# Fitting a minibinder to the surface of YdjP

A surface that mixes exposed hydrocarbon, charged side chains and loop backbone poses a chemical problem: a binder must cover the nonpolar patches while replacing the water it strips from polar groups. Here the surface belongs to YdjP, a bacterial AB hydrolase superfamily protein, and the binder has 78 residues. All structures and binding effects described here are computed, not measured.

Target sequence: MPYAIAPDDTRIYYETYGDGAPVLFIHGGGGNTICWYQQVPFFASKYKVIVMDLRGFKNSPCAPERNHPRHYPDDVLAILEQEGIGRINLVCQSLGAWAGLPLAVRHPGRVQTLFISGSPTPAYSPQTWEILRKAGKTFDDGRHDLRSKSIGWNRKNVEARPEMLHLYGCIKALNPKGFLALTMQADDVKIHPAEFEGYRVPTLMTGGSHDDFLTPDSHHLVARLLPGSQKYTFEDSGHSPYFETADEFNRVVGEFLDAHN

Starting binder: DKRKELIEEKVDMVVKELEKYDDFLDEKNIKVSVKVIDDNTVYIEVRVIDDKYLVKVKIEKDEDGEYDIKTVEMYRKR

This is the structural model for those sequences.
Amino acid sequence: MPYAIAPDDTRIYYETYGDGAPVLFIHGGGGNTICWYQQVPFFASKYKVIVMDLRGFKNSPCAPERNHPRHYPDDVLAILEQEGIGRINLVCQSLGAWAGLPLAVRHPGRVQTLFISGSPTPAYSPQTWEILRKAGKTFDDGRHDLRSKSIGWNRKNVEARPEMLHLYGCIKALNPKGFLALTMQADDVKIHPAEFEGYRVPTLMTGGSHDDFLTPDSHHLVARLLPGSQKYTFEDSGHSPYFETADEFNRVVGEFLDAHN
Amino acid sequence: DKRKELIEEKVDMVVKELEKYDDFLDEKNIKVSVKVIDDNTVYIEVRVIDDKYLVKVKIEKDEDGEYDIKTVEMYRKR
């Protein structure tokens, strides 16, 4: 199982499956490489699928003082250099957008496409930052609780498939503690609107209509900041369509990738 | 008055997030100091277990009157 070495010597775990145009899936704050188990076999028949653990998650141990999303773009670049990849397709869930959007904006020659799922991203506006402020108050605890909360999930899906929440909780439990979510709001992770001038990376902003964790409207807000970006709403999903409505998620991602590769 | 309430809210968020960091980082092991530099700038310093961990948070008031996090840095002593 390969590791890439970041400029600060942090070891970044990743896995590769299949051959073809490369696609990197980047998990959110409750995930790791395993959360893509419904995507890997689907996409590996046509694409070189790459999944990674962000620094400080599951198999990517990180010193506490370096456990900060400011480093995420360099971590991805380290994977690209080790794999000899010039341009990558990125599929980013939630926190994963702190890797993907900065890379697409600041290194557009390295990014073939950008797919964002359930994220206000580091694209700064008063509205996107308000989403981040509110999420800090409600983050996490109800996402794997079958009885007390269904924050960020479509309640009908939770009721129909309680094993889904159990599996999500099991995946999350493999992550070490220590990621300070407040770092997502730091000044140095912000991407200001002036940086989007001339932005041309094919981009699809998506969100679930039942996402009461990050609001169902976050992808609309970010799309207004990124001219030319496309939008899609997963009407039957909450925050995690790759998990809750994987067939629809795979179809939408697949159509987007096929159109640009 | 409104300023104090907003600052207290940010301090509470920082403390609660740190309580999730490690089992030994509960409320009784956290010492919080808040330094108001001026109307616009507040420095929150959180010390944990004889300075084994130190988290420094800087917040600043934006043009809309909201206090936003500017930096979050964590330091670990051996």
């Amino acid at each position: 199982m390969p590791y890439a070495i970041a400029p600060d010597d942090t070891r970044i775990y990743y896995e590769t499956y299949g051959d073809g145009a490369p696609v990197l899936f980047i998990h959110g704050g409750g995930g790791n490489t395993i959360c893509w188990y419904q995507q890997v076999p689907f996409f590996a028949s046509k694409y070189k699928v790459i999944v990674m653990d962000l620094r400080g998650f599951k198999n990517s141990p990180c010193a506490p003082e370096r456990n900060h999303p400011r480093h995420y773009p360099d971590d991805v670049l380290a994977i690209l250099e080790q794999e000899g990849i010039g341009r990558i397709n990125l599929v980013c869930q939630s926190l994963g957008a702190w890797a993907g959007l900065p890379l697409a904006v600041r290194h557009p020659g390295r990014v073939q496409t950008l797919f964002i799922s359930g994220s206000p991203t580091p694209a700064y506006s008063p509205q996107t930052w308000e989403i981040l402020r509110k999420a800090g108050k409600t983050f996490d605890d109800g996402r794997h609780d079958l009885r007390s909360k269904s924050i960020g999930w479509n309640r009908k899906n939770v009721e129909a498939r309680p094993e889904m929440l159990h599996l999500y909780g099991c995946i999350k439990a493999l992550n070490p503690k220590g990621f300070l979510a407040l770092t997502m709001q730091a000044d140095d992770v912000k991407i200001h609107p002036a940086e989007f001038e001339g932005y041309r990376v094919p981009t699809l902003m998506t969100g679930g209509s039942h996402d009461d964790f990050l609001t169902p409207d976050s992808h609309h807000l970010v799309a207004r900041l990124l001219p030319g970006s496309q939008k899609y709403t997963f009407e039957d999903s909450g925050h995690s369509p790759y998990f809750e409505t994987a067939d629809e998620f795979n179809r939408v991602v697949g159509e987007f990738l096929d159109a640009h590769n | 008055d409104k300023r104090k309430e907003l600052i207290e809210e940010k301090v509470d968020m920082v403390v609660k997030e740190l309580e999730k960091y490690d089992d030994f980082l509960d409320e009784k092991n956290i010492k919080v100091s808040v330094k108001v530099i001026d109307d616009n700038t507040v420095y929150i310093e959180v010390r944990v277990i004889d300075d084994k961990y130190l988290v420094k948070v800087k917040i600043e008031k934006d043009e809309d009157g909201e206090y936003d996090i500017k930096t979050v840095e964590m330091y670990r002593k051996r």

Every mutation is in the binder. Each variant is built on the reference, the best design so far, and compared with it.

## The first helix and fourth strand

Glu17Lys, Asp62Phe and Ile69Thr together come out far behind the starting design in the prediction. In the reference, helix residue Glu17 lies against target Leu180 and Leu182 and hydrogen-bonds to the target backbone at Ala181. Ile69, on the fourth strand, rests on target Leu182 and Gln185, while Asp62 only grazes the target. The variant cannot be placed reliably. Reversing a charge or shrinking a hydrophobic side chain could be responsible, but the effects cannot be separated.

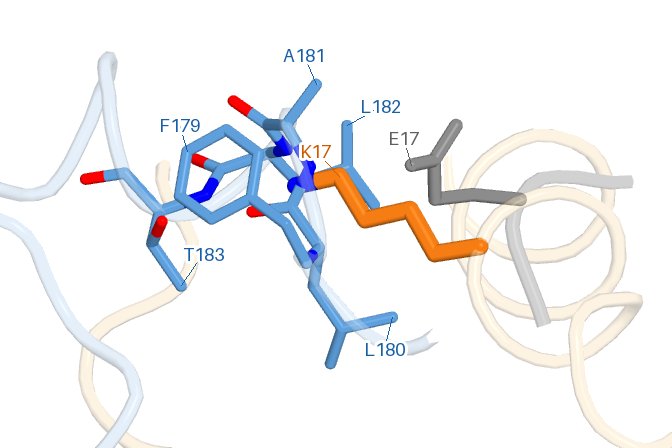
Glu17Lys, laid onto the reference pose near target Leu180, Ala181 and Leu182, with the old side chain gray, the new one orange and target residues blue. Dashes in these pictures mark polar contacts in a single prediction; the discussion ignores those that don't recur across predictions.

With Leu18Arg, Asp64Gln and Glu73Thr, the prediction falls far behind, and the binding position becomes uncertain. Helix residue Leu18 normally touches target Leu180, strand residue Glu73 forms a salt bridge with target Arg70, and loop residue Asp64 is peripheral. Putting a charge at a contact between leucines is one plausible cost.

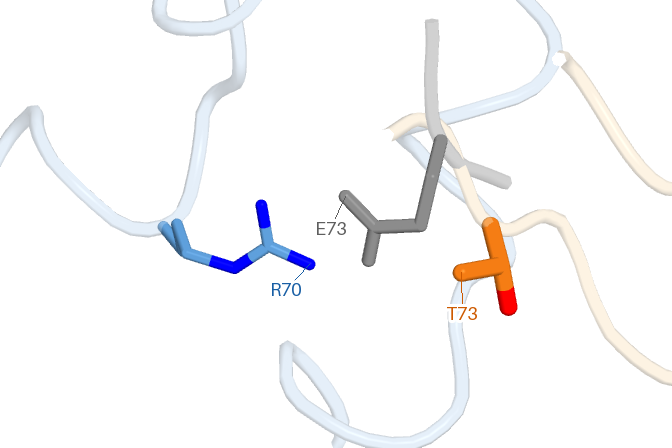
Glu73Thr beside target Arg70.

## The strand beside target Gln185 and Asp187

Lys70Tyr alone comes out far behind. Binder Lys70 packs against target Asp187, pairs with its charge, and shares a backbone hydrogen bond with it. Tyrosine retains the backbone groups but cannot form the salt bridge. No dependable complex emerges, which suggests that the lysine side chain helps hold the strand in place.

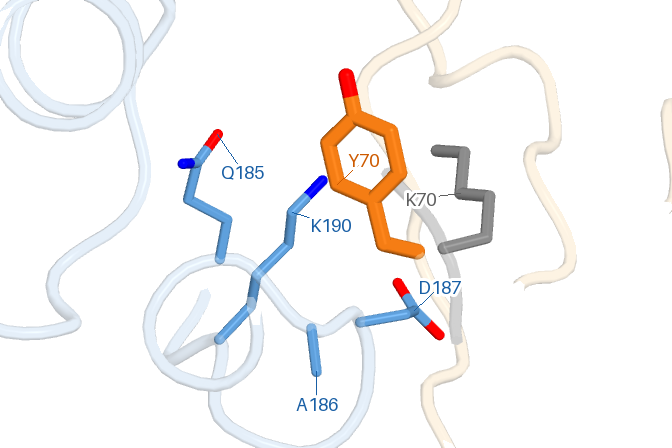
Lys70Tyr near target Gln185, Ala186 and Asp187.

Next door, Ile69Asn also lands far behind, without a well-defined pose. Asparagine substitutes a polar amide for the branched hydrocarbon that meets target Leu182 and Gln185. It probably covers that surface poorly, and it is also less suited to a strand.

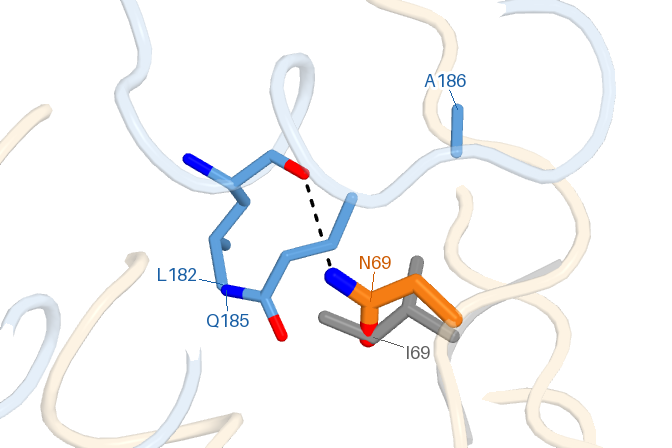
Ile69Asn near target Leu182, Gln185 and Ala186.

## The helix face and adjoining loop

The combination of Glu9Arg, Tyr21Phe and Glu73Tyr finishes far behind in the prediction. It removes the acids that pair with target Lys137 and Arg70, putting a like charge near the former. It also takes the hydroxyl from loop residue Tyr21, which lies on target Gly178 and Leu180. With no trustworthy model of the complex, the cause stays open.

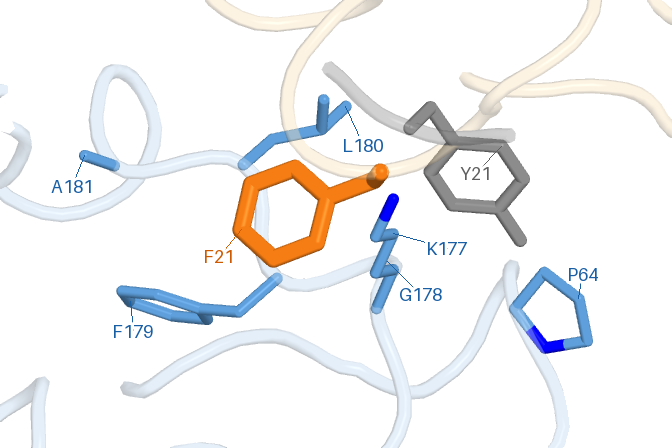
Tyr21Phe, laid onto the reference pose near target Gly178, Phe179 and Leu180.

Met13Tyr, Tyr21Glu and Arg47Tyr come out ahead. Where Met13 simply leans on target Lys137, Tyr13 packs against target Arg133 and Leu182 and hydrogen-bonds to Gln185 and the Arg133 backbone. A ring tipped with a hydroxyl suits such mixed surroundings. Glu21 gives up the old tyrosine's packing and only brushes the target, while position 47, on the second strand, has no lasting contact before or after. Tyr13 is the likeliest source of the gain, though it is not tested alone. All three mutations enter the new reference.

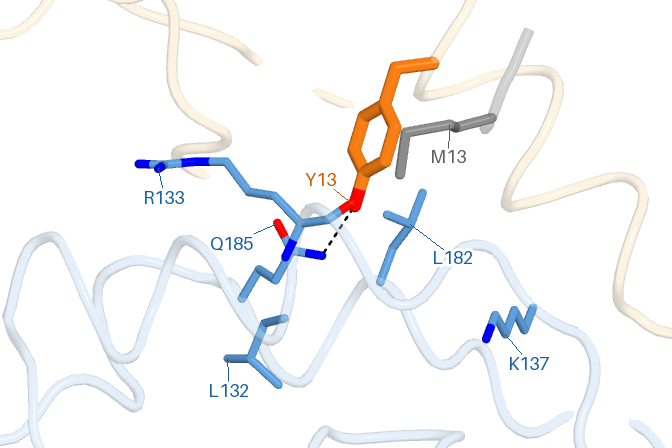
Met13Tyr among target Arg133, Lys137, Leu182 and Gln185.

## The far end of the fourth strand

Met74His comes out about level, and the reference is kept. Histidine preserves methionine's packing on target Pro64 and Leu180, and its backbone hydrogen-bonds to that of target Glu65. Elsewhere, binder Asp22 gains a salt bridge to target Arg143, and binder Asp23 a hydrogen bond to the target backbone at Gly178. These added contacts bring no clear predicted benefit.

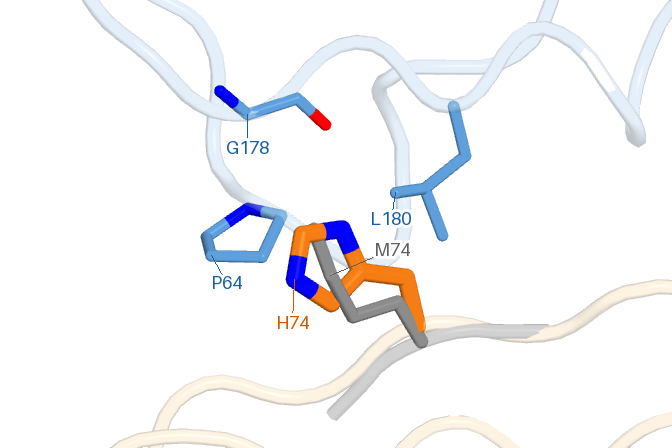
Met74His near target Pro64, Gly178 and Leu180.

Glu73Lys likewise draws roughly even and is not retained. The salt bridge to target Arg70 disappears, and the lysine finds no steady partner. That pair therefore seems dispensable, perhaps because water competes for both charges. Its loss alone is unlikely to explain the earlier results involving position 73.

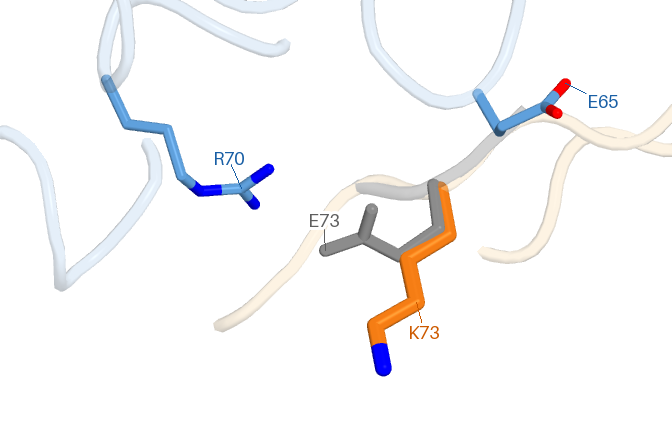
Glu73Lys beside target Glu65 and Arg70.

## Around target Leu180 and Leu182

Tyr13Phe, Lys20Ala and Val55Phe put the design far behind in the prediction. Phe13 touches target Gly136 and Leu182 but loses the tyrosine's hydrogen bonds and its packing on target Arg133. Alanine cannot reproduce the packing and hydrogen bond that Lys20 makes at target Gly136. Position 55, on the third strand, still meets target Leu180, and binder Glu9 gains a salt bridge to target Lys137. The helix's lost hydrogen bonds are a reasonable explanation, although the bulkier Phe55 may contribute.

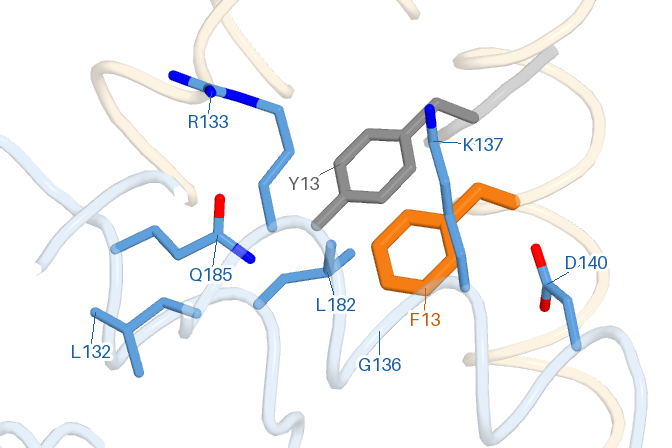
Tyr13Phe near target Arg133, Gly136, Leu182 and Gln185.

A variant carrying Glu17Lys, Val72Ile and Glu73Leu comes out far behind and has no reliable placement. In the reference, Glu17 contacts target Leu182, and Val72 fits against target Leu182 and Thr183. Since the Glu73 salt bridge appears expendable, suspicion falls on the charge reversal at 17 or crowding at 72.

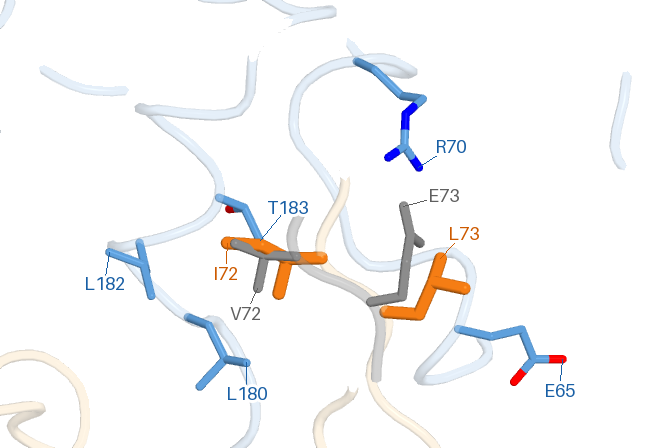
Val72Ile and Glu73Leu near target Arg70, Leu182 and Thr183.

## The fourth strand and the target loops

Met74Gln moves ahead in the prediction. Glutamine, flexible and similar in length to methionine, keeps the packing on target Pro64 and Leu180 and adds a hydrogen bond to the target backbone at Gly178. Histidine keeps the packing too but does not itself make this bond, so the amide's reach may be the advantage. Gln74 joins the reference.

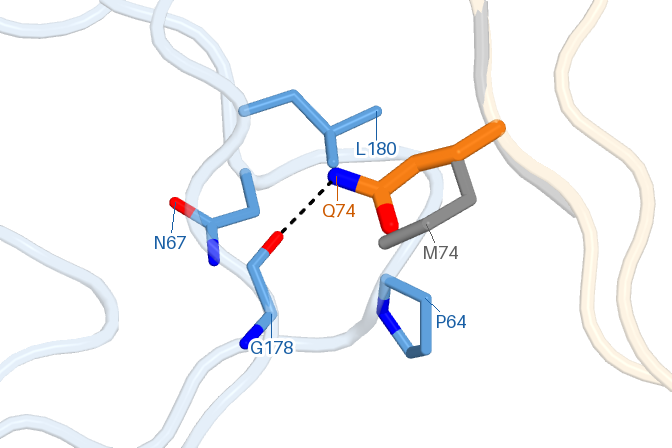
Met74Gln near target Pro64, Gly178 and Leu180.

Lys70Tyr, tried on this reference, again comes out far behind, with no convincing pose. The mutations adopted so far evidently do not compensate for removing the lysine that pairs with target Asp187.

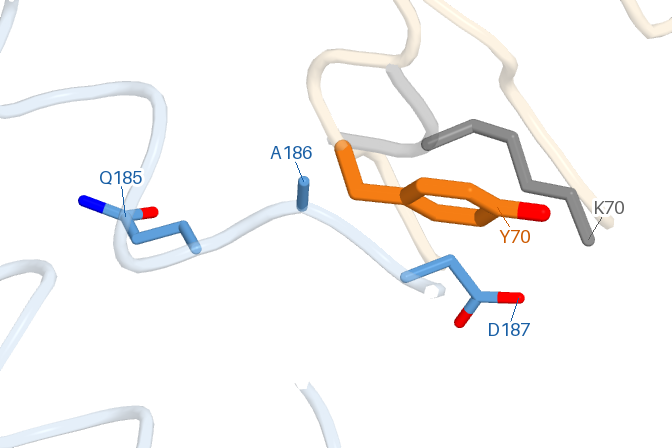
Lys70Tyr, laid onto the reference pose near target Gln185, Ala186 and Asp187.

## Around target Arg133 and Arg143

Val11Ala, Asp22Gln and Asp68Leu together come out behind. Helix position 11 has no steady target contact either way. Loop residue Asp22 loses its salt bridge to target Arg143 and its packing on Lys177, and strand residue Asp68 loses its salt bridge to target Arg133. Both neutral replacements only skim the surface. Binder Tyr13, Lys20 and Glu21 also shed contacts, suggesting that one or both acids help seat their neighbors.

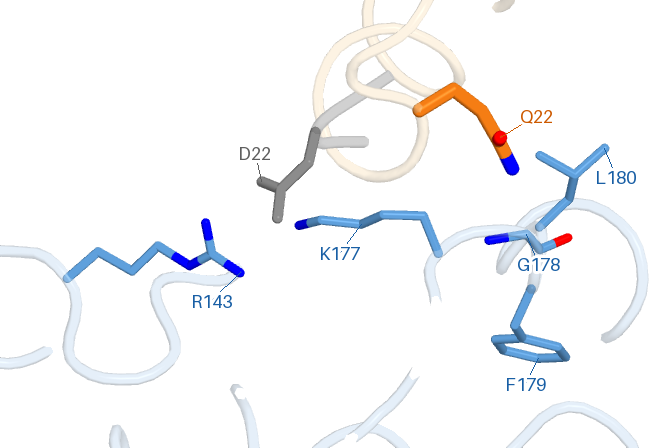
Asp22Gln near target Arg143, Lys177 and Gly178.

Val14Tyr alone drops far behind in the prediction. Like the valine, the tyrosine makes only glancing contact with target Leu182, but binder Tyr13 now loses its packing on target Arg133 and Leu182. The added bulk probably disturbs how the helix sits.

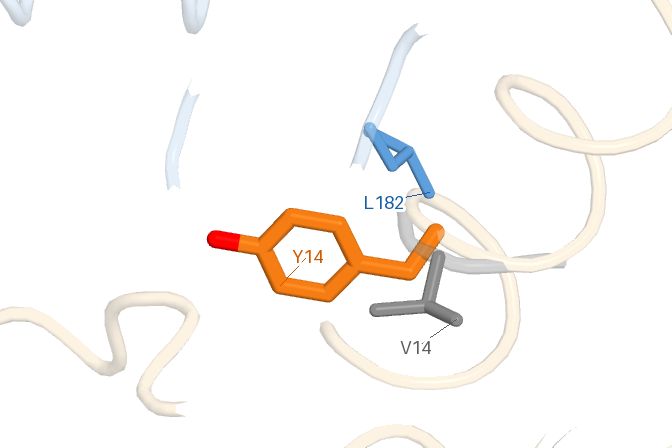
Val14Tyr beside target Leu182.

Tyr13Met, Lys20Trp and Tyr75Arg come out far behind. Met13 makes no steady contact, and neither does Arg75, whose predecessor only grazes target Glu65. Trp20 exchanges the lysine's hydrogen bonds to the target backbone at Ala135 and Gly136 for contacts with target Arg143 and Lys177. The binder shifts, gaining contacts at its positions 14 and 17 and losing others at 18, 21 and 23. The new arrangement apparently cannot replace what Tyr13 and Lys20 supply.

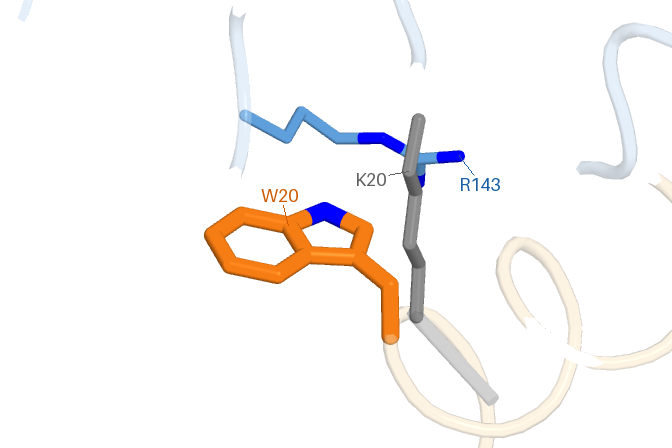
Lys20Trp near target Arg143, with the old binder laid onto the new pose.

## What the surface asks of a binder

The best design carries Met13Tyr, Tyr21Glu, Arg47Tyr and Met74Gln. It comes out far ahead of the start in the prediction, with a confidently modelled interface.

Final binder: DKRKELIEEKVDYVVKELEKEDDFLDEKNIKVSVKVIDDNTVYIEVYVIDDKYLVKVKIEKDEDGEYDIKTVEQYRKR

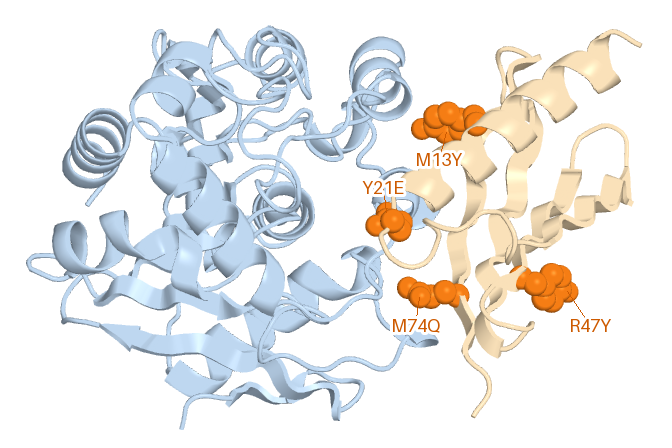
The final complex, with the target pale blue, the binder pale orange and side chains that differ from the start as orange spheres.

The predictions favor covering target Leu180 and Leu182 with modestly sized hydrophobic side chains, here binder Leu18, Val55 and Val72, with Ile69 alongside on target Gln185. Around them, they favor residues that both pack and hydrogen-bond: Tyr13 at target Arg133 and Gln185, Lys20 at target Gly136, Glu21 at target Ala181, and Gln74 at target Gly178. Of these, only Gln74 is isolated by a single mutation.

Among the charges, binder Lys70 opposite target Asp187 has the firmest support. Acids at binder positions 22 and 68, facing target arginines, and at 17 appear worth keeping, on evidence from combined mutations, whereas position 73 tolerates a charge reversal. The predictions argue against tyrosine at 14 or 70, a small polar residue at 69, and stripping the hydrogen-bonding groups from 13 and 20.